Designing a minibinder for a bacterial HTH cro/C1-type protein

The target was a bacterial HTH cro/C1-type domain-containing protein.

Target sequence: MSQSPPAPRQLFADRLRQARALRGVPSQRALGLLMGLDKSLAGNRVNRYESQARGIDLDGLGKLAEVLGVPMAYLVAPDDATADLLLVLARLSEEERARVLADLLQSLNRT

Starting binder sequence: SEKVLGVDKDNPEAMAILRAFFRELGDPGTKDPEKARRLLRRVSKYMSPKIARILERVYRKVML

Structure prediction before any mutation:
Amino acid sequence: MSQSPPAPRQLFADRLRQARALRGVPSQRALGLLMGLDKSLAGNRVNRYESQARGIDLDGLGKLAEVLGVPMAYLVAPDDATADLLLVLARLSEEERARVLADLLQSLNRT
Amino acid sequence: SEKVLGVDKDNPEAMAILRAFFRELGDPGTKDPEKARRLLRRVSKYMSPKIARILERVYRKVML
Repeated sequence: MSQSPPAPRQLFADRLRQARALRGVPSQRALGLLMGLDKSLAGNRVNRYESQARGIDLDGLGKLAEVLGVPMAYLVAPDDATADLLLVLARLSEEERARVLADLLQSLNRT
Repeated sequence: SEKVLGVDKDNPEAMAILRAFFRELGDPGTKDPEKARRLLRRVSKYMSPKIARILERVYRKVML
């Protein structure tokens, strides 16, 4: 792994573009409208996220995750494999996810 | 050595298969259970039987 993690805005921008593509949202403006932003601001706001010109707070991150149907953690996942796994886990029921995670932790925590 | 569910991160072929498998399971729009099953079989040889069995259970819950 690289010696320093990617900047948070870079991770967020990359994951946002990936989530928008995955969910078939055709433009930055379309995503902004889904977030409830005014028509005049929608495209610019999302463009600033994806160009790393603007950060986002936790409430905004939660709104994006809700609109895109992805876990909040996906939007800041540090690598592609982790991001892909989070999407799989999100398709499980809460009980199934807890069981799968418990089983995986037991299998991986062989100290 | 760094691993993802038992797959060596420095093995690009194995990691590509694992990611492709996750992508098939994680996409709610179009499903291809047969492709996902083939990917699971291919990636399972790189991981412990216990982890592979857990992934098969996830596959069944998500795709079937």

All structures and effects on binding described here were computed rather than measured.

The first step changed the binder's R to S at position 23 and V to L at position 58. R23, in helix 1, had formed a salt bridge with target D84, and V58, in helix 3, had touched target V100. The pair was predicted to weaken binding, so the starting design remained the running best. No reliable bound pose emerged; the lost charge or the extra bulk could have been responsible.

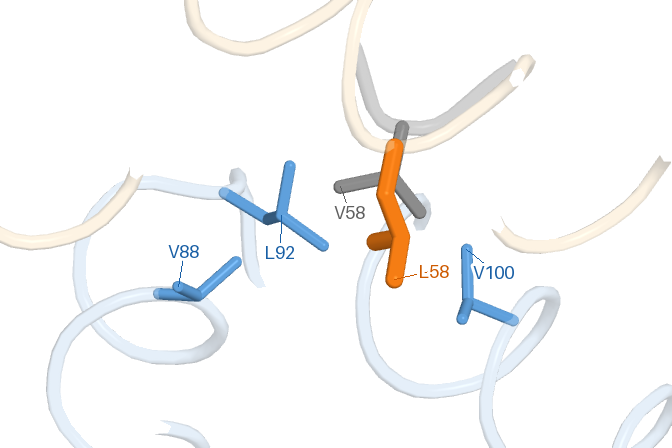
V to L at position 58 near target V88, L92 and V100, with the old side chain gray, the new one orange and target residues blue. Only one of the repeated predictions is pictured each time, with dashes for its possible hydrogen bonds; the text follows the consensus of the predictions, so the two can differ.

Next came L to F at position 5 and I to V at position 54. Both L5, in a loop, and I54, in helix 3, had rested against target L104, and I54 also met D103. Predicted binding weakened. The variant could not be placed with confidence, but resizing two side chains around one target leucine may have spoiled their fit.

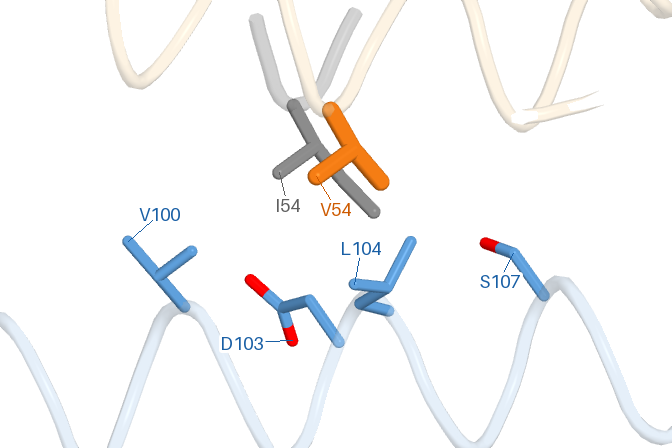
I to V at position 54, beside target D103 and L104.

The third step changed R to N at position 23 and K to T at position 50, replacing the partners of target D84 and S107, respectively. This too was predicted to weaken binding, and the pose was uncertain. Both variants lacking binder R23 had lost ground, which suggested that its charge mattered, though neither isolated it.

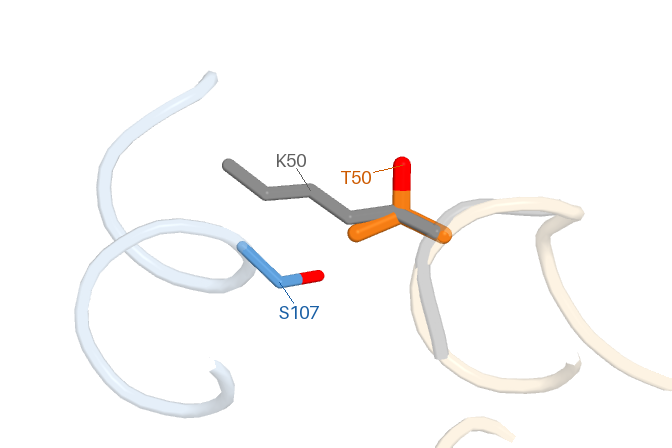
K to T at position 50, next to target S107.

The fourth step changed E to Y at position 2 and K to E at position 50. E2, in a loop, had no stable target contact, while K50, in helix 3, lay against target S107. The combination was predicted to strengthen binding and became the running best. Y2 found no steady partner, but E50 kept the S107 contact and formed a salt bridge with target R110, a plausible but unproven source of the gain. Elsewhere, binder K61 reached target L92, and binder R23 lost its packing against D84.

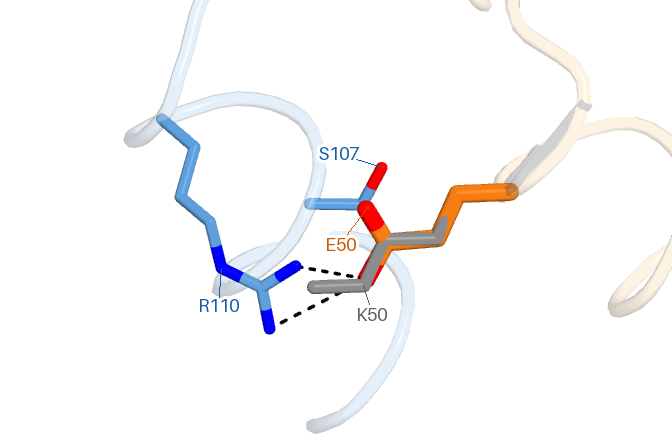
K to E at position 50, with target S107 and R110.

The fifth step made G to D at position 26 and D to E at position 27. G26, in helix 1, had grazed target L87, V88 and R91, and the loop residue D27 had touched target L22. Binding was predicted to weaken. D26 formed a salt bridge with target R23 and met L87, and binder R23 reached target L22, but E27 had no stable contact. Binder L25 lost its backbone hydrogen bond to target R91, E50 its bridge to R110, and K61 its contact with L92, losses that probably outweighed the gains.

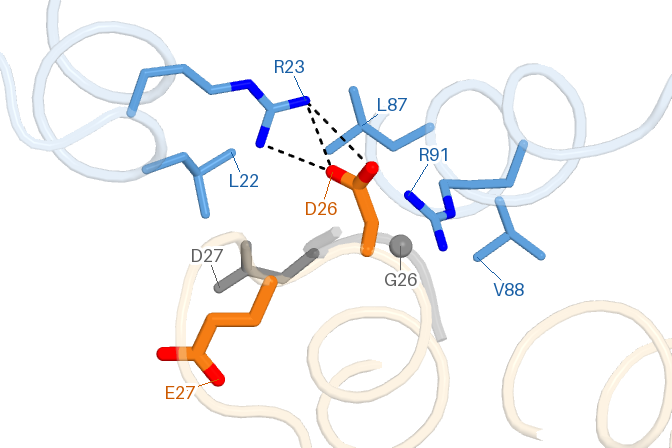
G to D at position 26 and D to E at position 27, among target L22, R23, L87 and R91.

The sixth step changed only L to Y at position 25, where the helix 1 leucine had lain against target V88 and made the backbone hydrogen bond to R91. It was predicted to weaken binding greatly. No dependable pose was found, but the long, polar-tipped ring probably fitted this site less well than leucine.

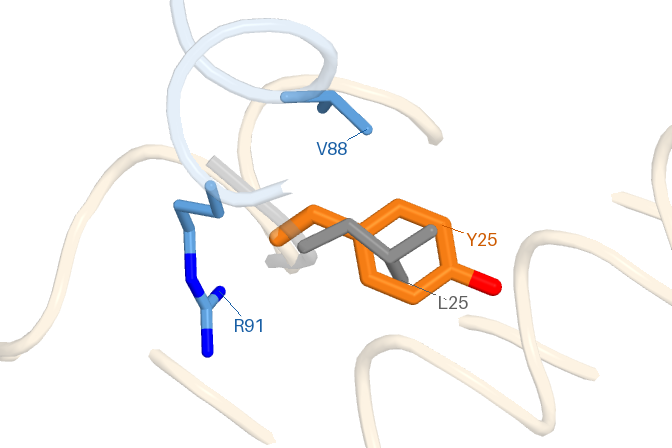
L to Y at position 25, beside target V88 and R91.

In the seventh step, L to W at position 5 and I to G at position 54 again replaced the two residues meeting target L104. Predicted binding weakened sharply, leaving the pose unresolved. Glycine removes a hydrophobic side chain and tends to destabilize helices, while tryptophan needs much more room than leucine, so either could have done harm.

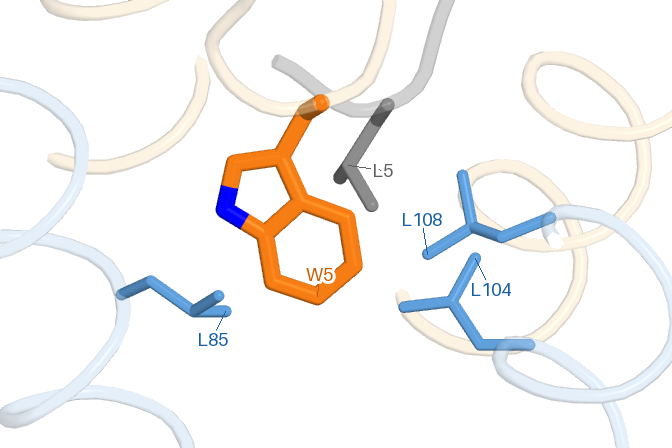
L to W at position 5, near target L85, L104 and L108.

The eighth step combined F to I at position 22 with P to E at position 28. F22, in helix 1, had covered target D84, L85 and V88, and the loop residue P28 had brushed target R23 and R91. Together they were predicted to weaken binding markedly, and no trustworthy pose resulted. Isoleucine's branch close to the backbone may have fitted poorly, or losing proline may have loosened the loop.

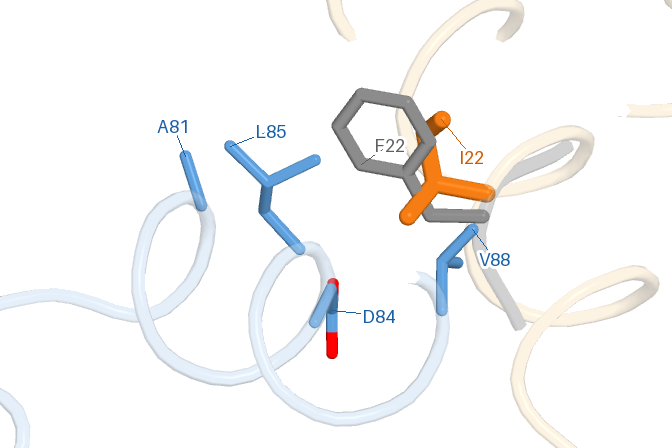
F to I at position 22, with target D84, L85 and V88.

The ninth step changed L to S at position 5, the partner of target L104, and F to W at position 22, the partner of target D84, L85 and V88. Much weaker binding was predicted. The pose was uncertain, though serine plausibly gave up hydrophobic contact and tryptophan may have crowded its site.

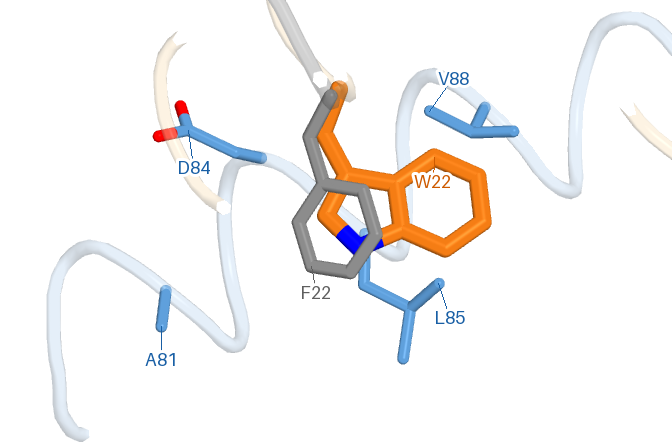
F to W at position 22, laid onto the earlier design's pose beside target D84, L85 and V88.

The tenth step changed V to F at position 4, a loop site with no steady contact with the target. This was predicted to strengthen binding greatly, and F4 joined Y2 and E50 in the running best. The ring settled against target A81, T82 and L85, apparently covering a largely nonpolar patch that valine was too short to reach. Because the change came alone, the gain could be assigned to it.

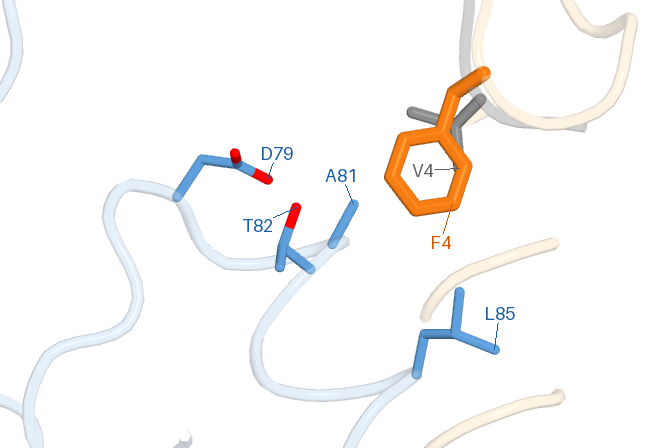
V to F at position 4, near target A81, T82 and L85.

The eleventh step paired L to Y at position 25 with D to V at position 27. L25 had engaged target V88 and R91, and D27 had touched target L22. The pair was predicted to weaken binding severely. Both new residues kept those contacts, so the contacts did not explain the loss, although tyrosine at position 25 had already fared badly alone.

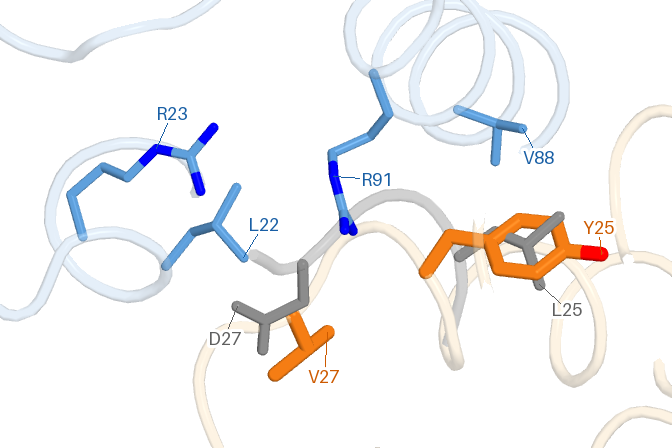
L to Y at position 25 and D to V at position 27, with target L22, V88 and R91.

The twelfth step made Y to W at position 2 and R to Y at position 19. Y2 had only skimmed target M1, whereas R19, in helix 1, had touched target D80 and A81 and formed salt bridges with D80 and D84. Predicted binding became far weaker, with no convincing pose. Removing a positive charge from two acidic partners seemed the likelier cause.

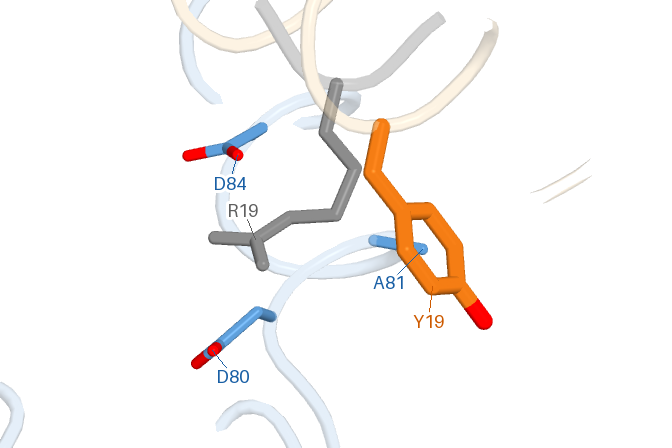
R to Y at position 19, beside target D80, A81 and D84.

The thirteenth step changed G to R at position 6 and I to N at position 51. Target L108 had been touched lightly by G6, in a loop, and more fully by I51, in helix 3. The changes were predicted to weaken binding substantially. Placement was unreliable, but polar asparagine would be a poor partner for leucine, and arginine may not have fitted where glycine had.

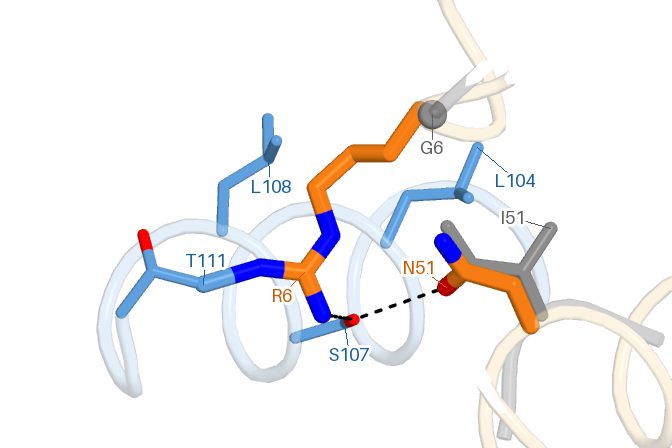
I to N at position 51 and G to R at position 6, near target L104, S107 and L108.

The fourteenth step changed Y to E at position 2, near target M1, and F to L at position 22, against target D84, L85 and V88. Binding was predicted to strengthen, and both changes entered the running best. The restored E2 had no stable contact, while binder L22 kept all three partners. Binder L5 gained target L85, and K61 lost L92. Leucine, smaller than the aromatic residues and branched farther out than isoleucine, may have let its neighbors settle better, though its effect was not isolated.

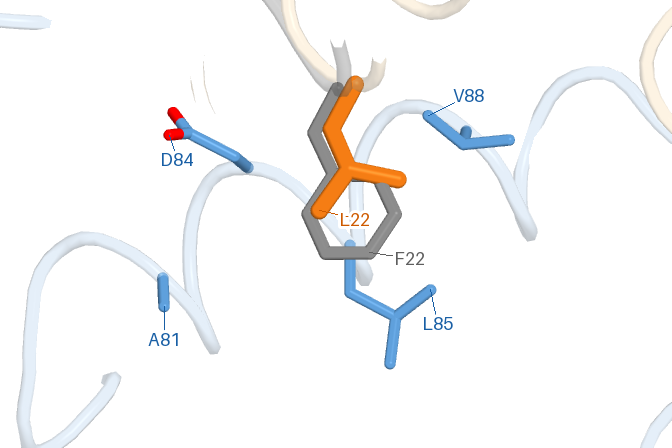
F to L at position 22, with target D84, L85 and V88.

The fifteenth step changed R to L at position 57. This helix 3 arginine had formed salt bridges with target E96 and D103 while lying against the positively charged R99. Predicted binding was essentially unchanged, and the running best kept R57. L57 made no steady contact, so the lost attraction and the relieved repulsion may have roughly cancelled.

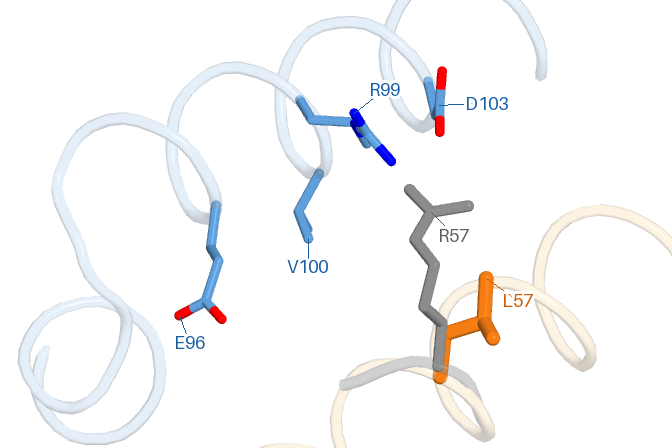
R to L at position 57, among target E96, R99 and D103.

The sixteenth step combined R to Y at position 19 with V to E at position 62. R19 had bridged target D80 and D84, and V62, in helix 3, had leaned on target R91. A large weakening of binding was predicted, and the pose was unclear. Any attraction between E62 and R91 apparently could not make up for losing R19, and the glutamate may have carried its own cost.

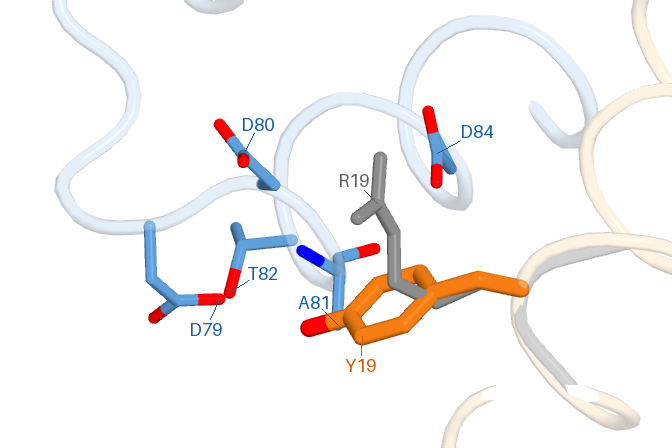
R to Y at position 19, laid onto the earlier design's pose near target D80, A81 and D84.

The seventeenth step changed D to P at position 8, a loop site without a steady partner, and E to K at position 50, which had bridged target R110. These were predicted to leave binding about the same and were not kept. K50 returned to target S107, binder K61 regained L92, and R57 no longer rested on R99. The R110 bridge therefore looked dispensable in this setting, unless P8 had offset its loss.

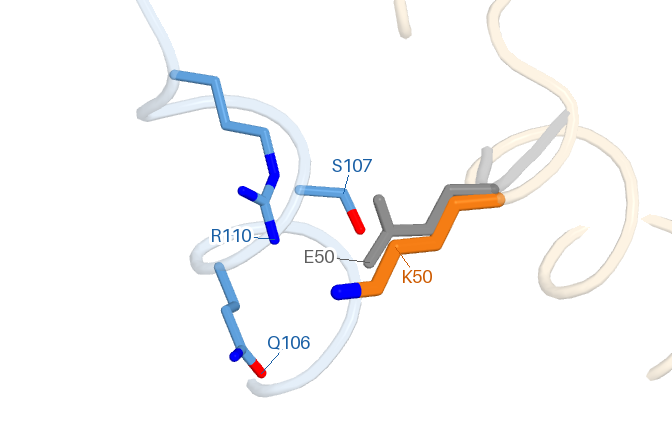
E to K at position 50, with target S107 and R110.

The best design overall came from the fourteenth step and was predicted to bind far more strongly than the start. It carried V to F at position 4, F to L at position 22 and K to E at position 50.

Final binder sequence: SEKFLGVDKDNPEAMAILRAFLRELGDPGTKDPEKARRLLRRVSKYMSPEIARILERVYRKVML

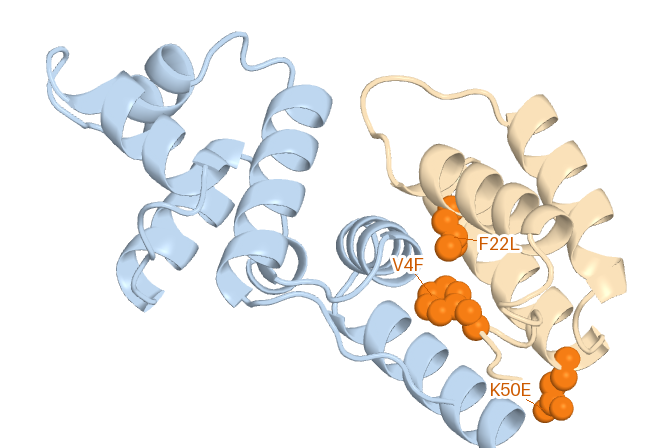
The final complex, with the target pale blue, the binder pale orange and the side chains that differ from the start as orange spheres.

The predictions favored a binder that covered the nonpolar faces of the target's helices with closely sized hydrophobic side chains. The clearest gain was an aromatic ring at position 4, against target A81, T82 and L85. Leucines at positions 5, 22 and 25 together covered target L85, V88 and L104, while binder I51, I54 and V58 met target L108, L104 and V100, and V62 rested on R91. Beside this core, the predictions favored arginines at positions 19 and 23 facing the acidic patch of target D80 and D84. Glutamate at position 50 was a possible help, and the charge at position 57 mattered little.

The predictions most directly disfavored tyrosine at position 25. On the evidence of paired changes, they also argued against removing the arginines at positions 19 and 23, shrinking I54, making position 51 polar, replacing L5 with serine or an aromatic residue, placing isoleucine or tryptophan at position 22, and adding a salt bridge at position 26 at the expense of existing contacts.